User: How can a small helical binder grip a site where greasy side chains lie among polar and charged ones? The target is a flagellar protein from an unclassified Geomicrobium, and the binder has 87 residues.

Target: MSVVNELANAFEQLEQRHLYLLELAERKTEEIKQANVKAIQEVVKFEREQVKEVRRLERDRQQMTARVMKEFVPHEPSDVPMSEWVNKLPDEEQSLLTQRSSTLLAAIERLKERNELNQELLSDSLAVVQSTLQMIQPDEEAIAYAPAGSSAKGKNDYQRYSAFDSKA

Starting binder: MSILKLVAKILTKIVKILALIFIVKSEYQGEDEYEEEEDEIALSELFELASILKELVEDGSSSEESAIELAQEIVKKLSKFLKKLKQ

Predicted structure:
């Protein structure tokens, strides 16, 4: 089996793991919306397992890259990106590696976009929690922690409405 | 007692949301083992206190003053935990 085919297989295995991580990230989106703690714990556990496999496969991919370079571009420095030497391979090998690396990069980008969405949802949820918690005890915090600057409060009109409603 | 039932329901939901955020952020931020264990203990206490408050309010057998004191303690601990999460 050619060393180029081994590298192409390494790209494919990495892509499949990233597509599975994308599926897990999509599940995480739904469980964040539903605040399902037990389901999130399960998703995170599976995510952790897949990240370990991605790290192992990336080490394998790096070794296969070095072998391909030694066979086909032995004078290129080992740290050169594939985009700078792949065009020096025969056309069939160049096409195979370019296709496989391109589909892997697309999967990585999709995963990155979904992870960014999930982070935004968590940030929104945290803001809601903070606002809700402040509604429960805004006066208690102000009273208990009244530093030297508290006399220049500059309270807006919303606070006076709540004090006025206490009389019925 | 209906106001305390609403507060207990809200605090239970807040604890669930904070637990979910903690679980996801711990995976991405790579917090060290020592600090993560303290946060897990604090969160477990919040779940327990919220559960106790929910039972006190739903059972109706305990004094309203006891339920109010527990709710205030839960809010104080939640505020402290929330500040830590925002770091």
């Amino acid at each position: 089996m050619s060393v180029v085919n081994e590298l192409a297989n390494a790209f494919e295995q990495l892509e499949q793991r990233h597509l599975y991580l994308l599926e897990l990230a999509e599940r995480k989106t739904e469980e964040i919306k539903q605040a399902n703690v037990k389901a999130i714990q399960e998703v995170v556990k599976f995510e952790r397992e897949q990240v370990k496999e991605v790290r192992r496969l990336e080490r394998d991919r790096q070794q296969m890259t070095a072998r391909v370079m030694k066979e086909f571009v032995p004078h290129e420095p080992s740290d050169v990106p594939m985009s700078e030497w792949v065009n020096k391979l025969p056309d069939e090998e160049q096409s195979l590696l370019t296709q496989r690396s391109s589909t892997l990069l697309a999967a990585i980008e999709r995963l990155k976009e979904r992870n960014e969405l999930n982070q935004e949802l968590l940030s929104d949820s945290l803001a809601v929690v903070q606002s809700t918690l402040q509604m429960i005890q805004p006066d208690e915090e102000a009273i208990a922690y009244a530093p030297a600057g508290s006399s220049a409060k500059g309270k807006n009109d919303y606070q006076r409405y709540s004090a006025f409603d206490s009389k019925a | 007692m209906s106001i305390l039932k609403l507060v207990a329901k809200i605090l239970t939901k807040i604890v669930k949301i904070l637990a979910l955020i903690f679980i996801v952020k711990s995976e991405y931020q790579g917090e060290d083992e020592y600090e993560e264990e303290e946060d897990e203990i604090a969160l477990s206490e919040l779940f327990e206190l919220a559960s106790i408050l929910k039972e006190l309010v739903e059972d109706g057998s305990s004094s309203e003053e006891s339920a109010i004191e527990l709710a205030q303690e839960i809010v104080k601990k939640l505020s402290k935990f929330l500040k830590k999460l925002k770091q």

Expert: It has to cover nonpolar surface without crowding it or burying unpaired charges. Binder helix 1 lies across two target stretches, one bearing I32, V37 and I40, the other L122, L126, V129 and L133. Binder helix 3 also meets the second. All structures and effects described here come from computer prediction, not measurement.

User: What does the binder mutation I10->F do?

Expert: I10 grazes target T132 and I136. The calculation strongly disfavors this candidate and cannot place it reliably. The rigid ring may be too bulky here.

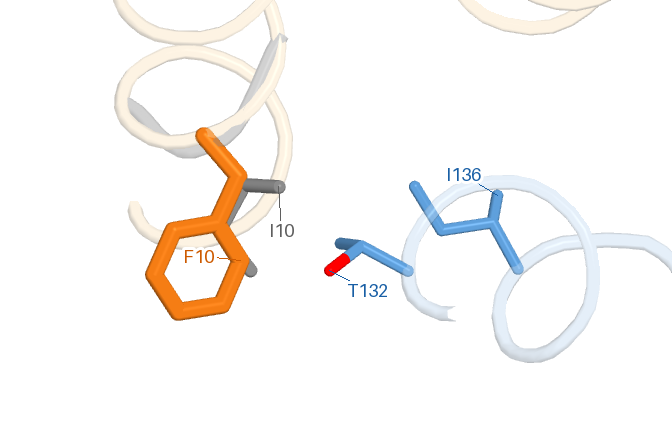
I10->F overlaid on the earlier pose near target T132 and I136, with the old side chain gray, the new orange and target residues blue. Dashes in these pictures mark polar contacts in a single prediction; the text follows the consensus of the predictions, so the two can differ.

User: And L20->M with V24->R?

Expert: L20 rests against target I32, A35 and I40, and V24 against I40 and L122. Predicted binding is greatly reduced, and no trustworthy pose emerges. Burying arginine in a greasy patch could be costly, though either mutation may be responsible.

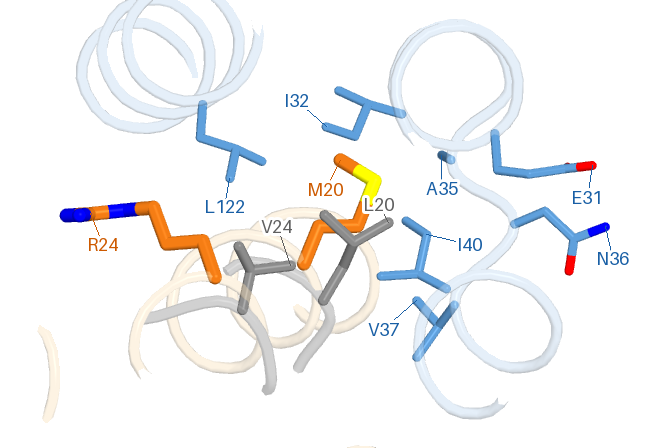
L20->M and V24->R near target I32, A35, I40 and L122.

User: What about A19->Y?

Expert: A19 touches target V37. This candidate is disfavored by the calculation. Tyrosine keeps V37 and hydrogen-bonds to target Q41, but binder L82 loses target L126. Accommodating the ring may disturb the fit elsewhere.

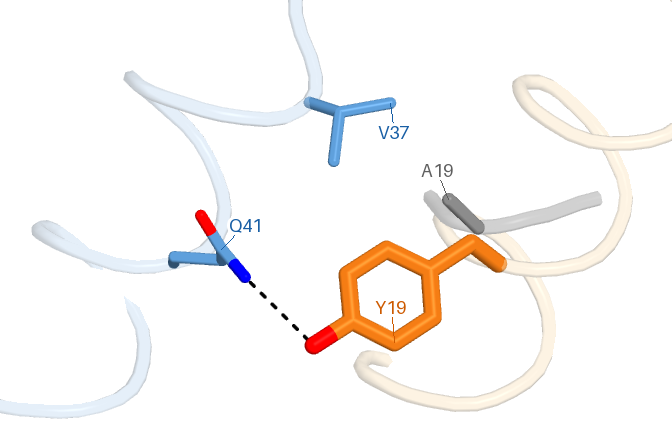
A19->Y beside target V37 and Q41.

User: Suppose I10->L comes with A19->Q?

Expert: I10 skims target T132 and I136, while A19 meets V37. Predicted binding is essentially unchanged. Leucine sits more firmly on the same pair, and glutamine keeps V37. The binder shifts, gaining target S125 but losing a contact with L126 and a hydrogen bond to Q130, so gains and losses may cancel.

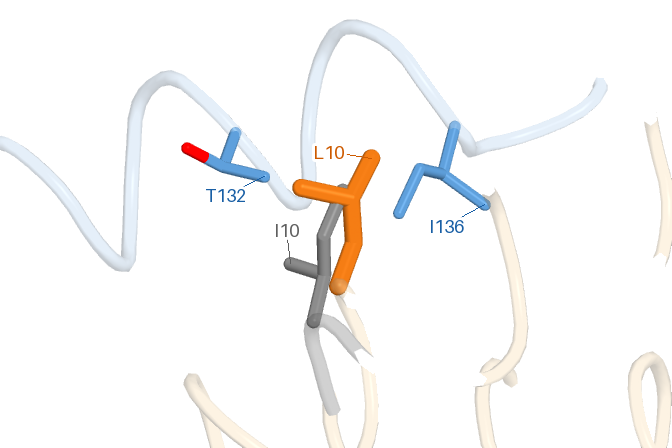
I10->L beside target T132 and I136.

User: How does E27->R fare?

Expert: E27 touches target V44 and forms a salt bridge with target R48. The calculation has no real preference. Arginine keeps V44 but puts like charges together, and binder V75 loses target L133. The bridge apparently contributes little.

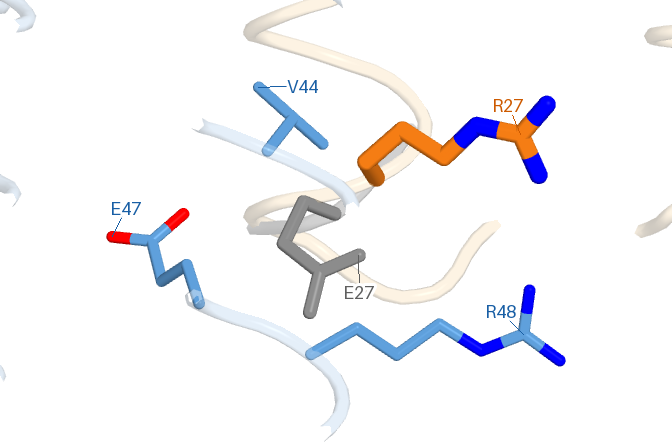
E27->R near target V44, E47 and R48.

User: What happens with V24->I?

Expert: V24 lies against target I40 and L122. Predicted binding is improved, making this the running best. Isoleucine holds both and also reaches target K28 and I32, so its extra carbon probably fills spare nonpolar space.

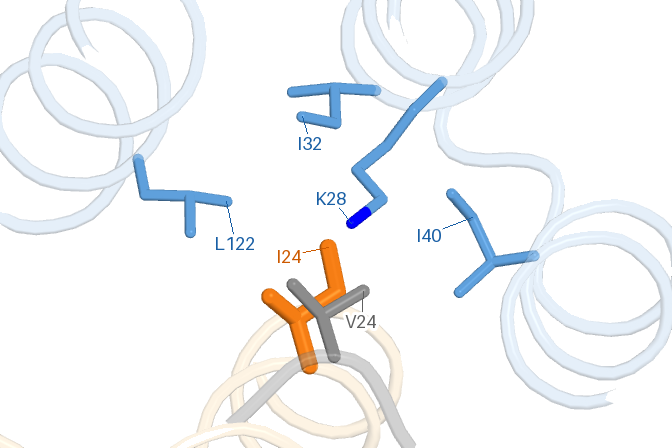
V24->I among target K28, I32, I40 and L122.

User: On that background, what about A19->L with L20->F?

Expert: A19 contacts target V37, and L20 contacts I32, A35 and I40. The pair is heavily disfavored by the calculation, with no dependable placement. Enlarging two neighbors may overcrowd the interface, but their effects cannot be separated.

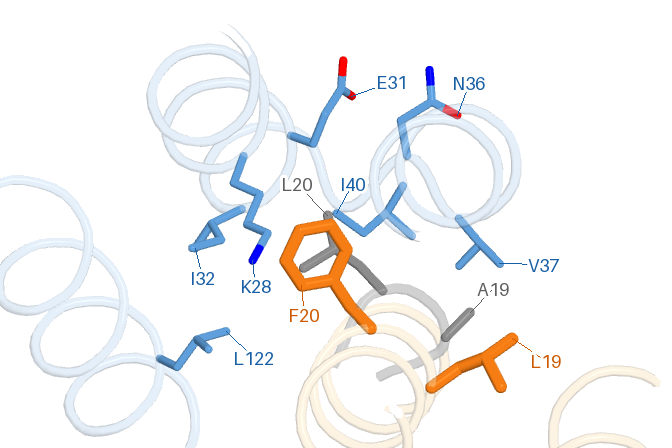
A19->L and L20->F near target I32, V37 and I40.

User: And L11->S with K77->I?

Expert: L11 brushes target L133 and I136, whereas K77 has no consistent target partner. Predicted binding is sharply reduced, and the pose is uncertain. Such sparse contacts do not explain it, though the binder's own fold might suffer.

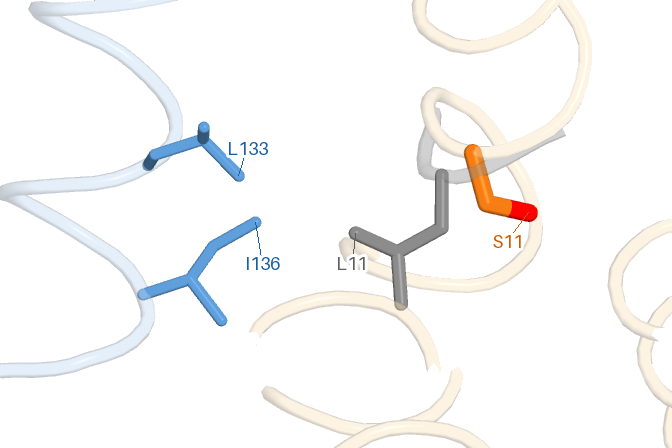
L11->S near target L133 and I136.

User: What about L20->I with K77->A?

Expert: L20 nestles against target I32, A35 and I40, and K77 makes no lasting contact. Predicted binding stays about level. The binder moves and isoleucine trades I32 for V37, perhaps an even exchange. A77 stays off the target.

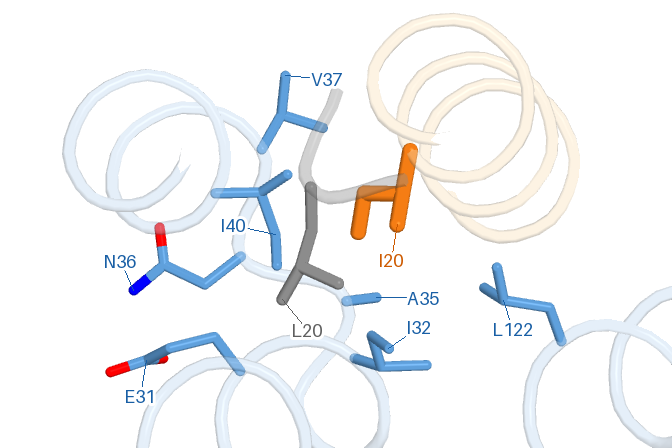
L20->I near target I32, A35, V37 and I40.

User: How about S51->A with L82->A?

Expert: S51, in helix 2, has no regular target contact, while L82 now leans on target V129 and Q130. This candidate is favored by the calculation and becomes the running best. A51 remains off the interface, and A82 only skims target L126 and Q130. The pose shifts: binder K86 gives up its hydrogen bond to Q130 and meets L126, and binder E27 lies less closely against target R48. A smaller residue 82 may let helix 3 settle, or alanine may stabilize helix 2.

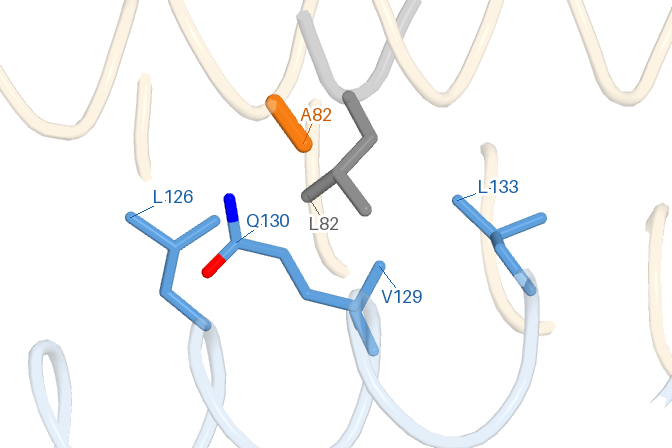
L82->A near target L126, V129, Q130 and L133.

User: What follows from L20->V with E48->K?

Expert: L20 touches target I32, A35 and I40, while binder E48 has no stable partner on the target. Predicted binding is improved, so both mutations join the running best. Valine keeps all three contacts and adds V37, and binder K48 still makes none. As the pose adjusts, binder K13 gains target A35 and binder V75 loses target I136. The shorter side chain may seat helix 1 better, although the charge reversal could also contribute.

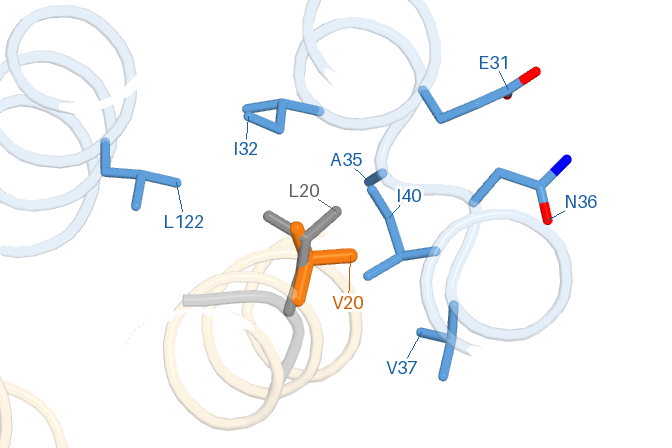
L20->V among target I32, A35, V37 and I40.

User: What does A82->K do?

Expert: A82 lightly touches target L126, V129 and Q130. The calculation disfavors the mutation. Lysine presses more fully against L126 and Q130, but its length or charge may be awkward there. Together with the earlier leucine, it suggests that this position prefers a small residue.

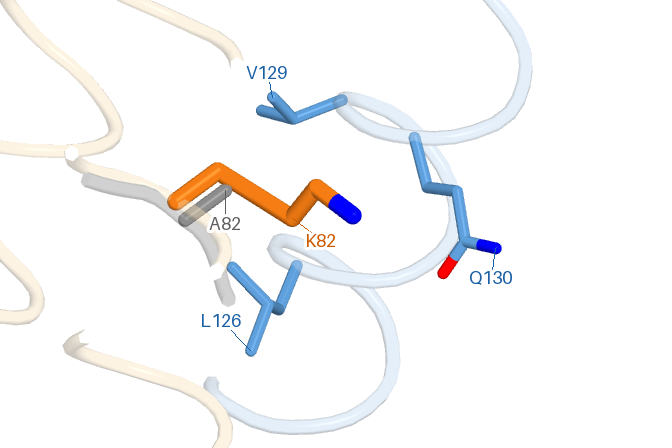
A82->K near target L126, V129 and Q130.

User: And I17->T?

Expert: I17 rests on target V129. Predicted binding hardly moves. Threonine keeps that contact, and binder V75 regains target I136. A similarly branched but more polar residue seems sufficient.

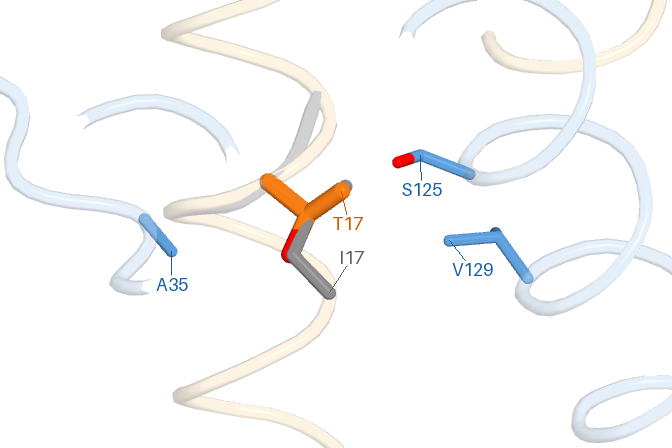
I17->T near target A35, S125 and V129.

User: What about E27->Q with V75->I?

Expert: E27 meets target V44 and pairs with target R48, while V75 touches target L133. The calculation is indifferent. Glutamine keeps V44 and replaces the salt bridge with hydrogen bonds to target K28 and E47. Isoleucine adds target I136 and Q137. Again, the bridge looks dispensable.

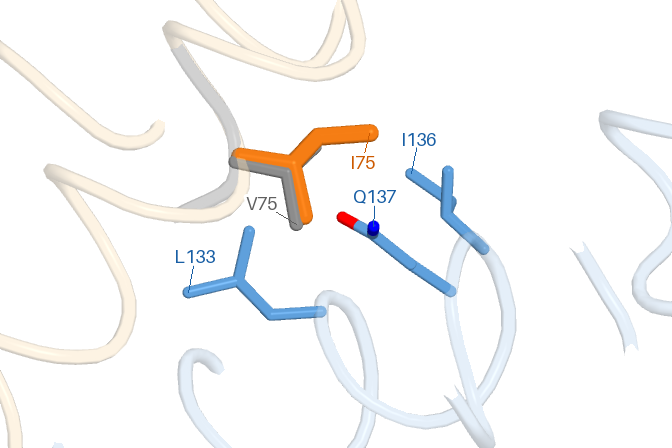
V75->I beside target L133, I136 and Q137.

User: And V75->I with K76->I?

Expert: V75 sits against target L133, and K76 has no persistent contact. Predicted binding is effectively unchanged. I75 exchanges L133 for target I136 and Q137, which I76 also grazes. These peripheral contacts seem to add little.

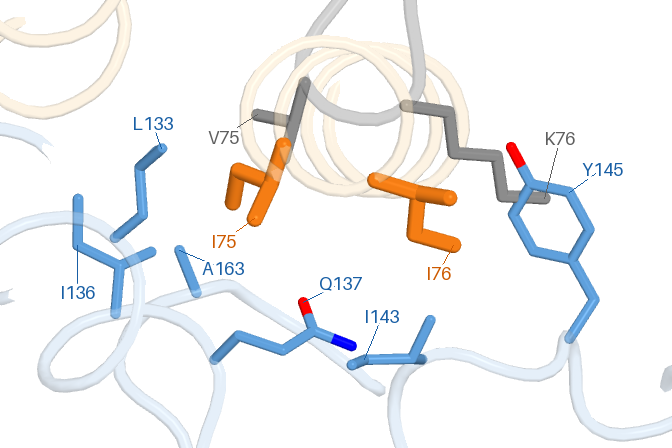
V75->I and K76->I near target L133, I136 and Q137.

User: What does V75->I do alone?

Expert: Valine's partner is target L133. The mutation is neither favored nor disfavored by the calculation. Isoleucine keeps L133 and extends to target I136, Q137 and P138, so covering more of this edge apparently brings no benefit.

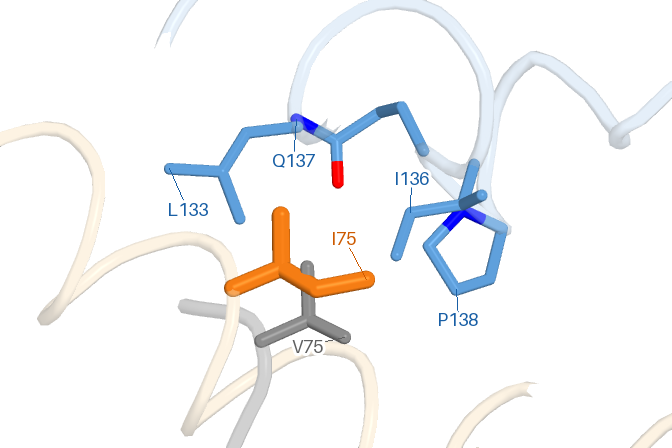
V75->I beside target L133, I136, Q137 and P138.

User: How about T12->W with K54->N?

Expert: Neither original residue consistently reaches the target. Predicted binding remains much the same. Neither replacement engages it either, which probably explains the tolerance.

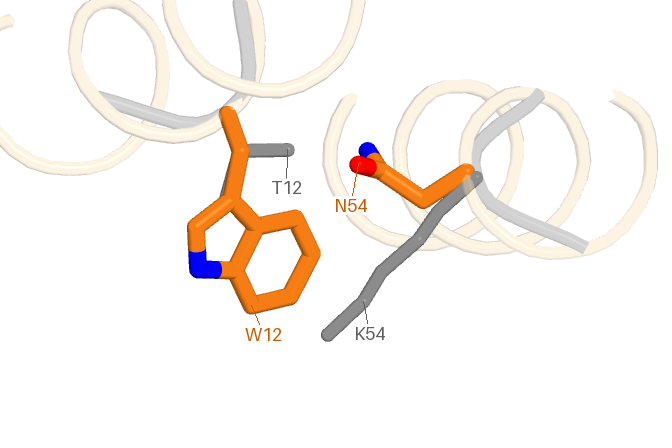
T12->W and K54->N, with the old binder overlaid on the new pose and no target residue close enough to draw.

User: And I21->K?

Expert: I21 lies against target L126. Predicted binding is reduced. Lysine touches both L122 and L126 on the target, but likely pays for bringing a charge between two leucines.

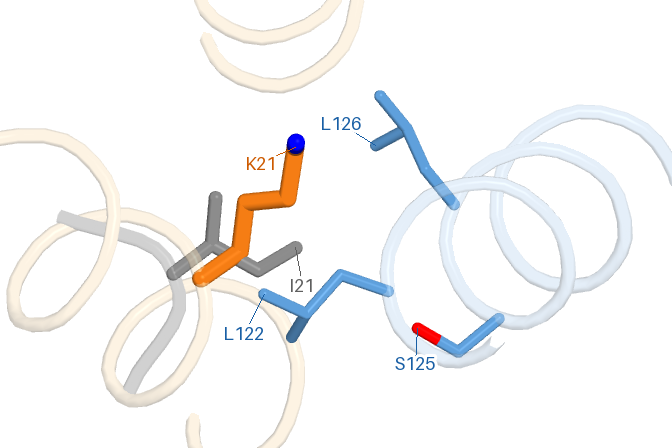
I21->K near target L122, S125 and L126.

User: Which design comes out best overall?

Expert: The one carrying L20->V, V24->I, E48->K, S51->A and L82->A. Its predicted binding is greatly improved over the start, and its interface is modelled with confidence.

Final binder: MSILKLVAKILTKIVKILAVIFIIKSEYQGEDEYEEEEDEIALSELFKLAAILKELVEDGSSSEESAIELAQEIVKKLSKFAKKLKQ

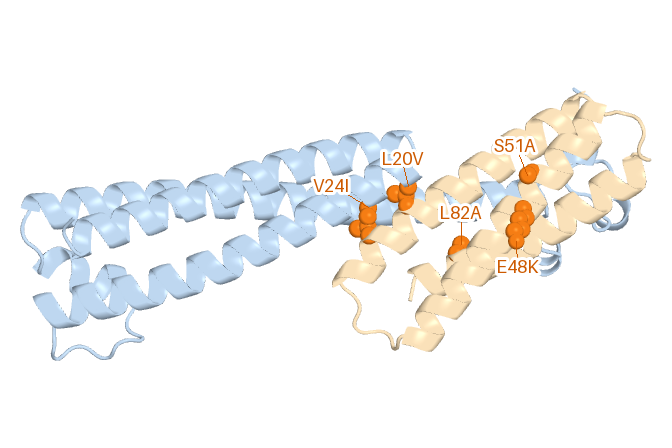
The final complex, with the target pale blue, the binder pale orange and side chains that differ from the start as orange spheres.

User: So what does this target want from a binder?

Expert: The predictions favor a closely fitted nonpolar face on helix 1. Binder V20, I23 and I24 surround target I40, with V20 and I24 also covering I32. Binder I21 meets target L126, while binder I14, I17 and L18 gather around target V129. From helix 3, V75 and L78 cover target L133, and L85 and K86 meet target L126. Binder L4, V7 and A71 also touch target F164, though no mutation tests them.

Isoleucine at binder position 24 has the clearest support. Valine at 20 and alanine at 82 are favored too, although each arrives with a second mutation. Position 21 is best kept hydrophobic and 19 small, while 17, 27 and 75 allow some variety.

The predictions argue against aromatic rings at 10 and 19 and lysine at 21 and 82. Less certainly, because they come in pairs, they discourage methionine or phenylalanine at 20, arginine at 24 and serine at 11. Extra contacts alone are not enough, and the calculation appears to favor side chains that match the space and polarity available.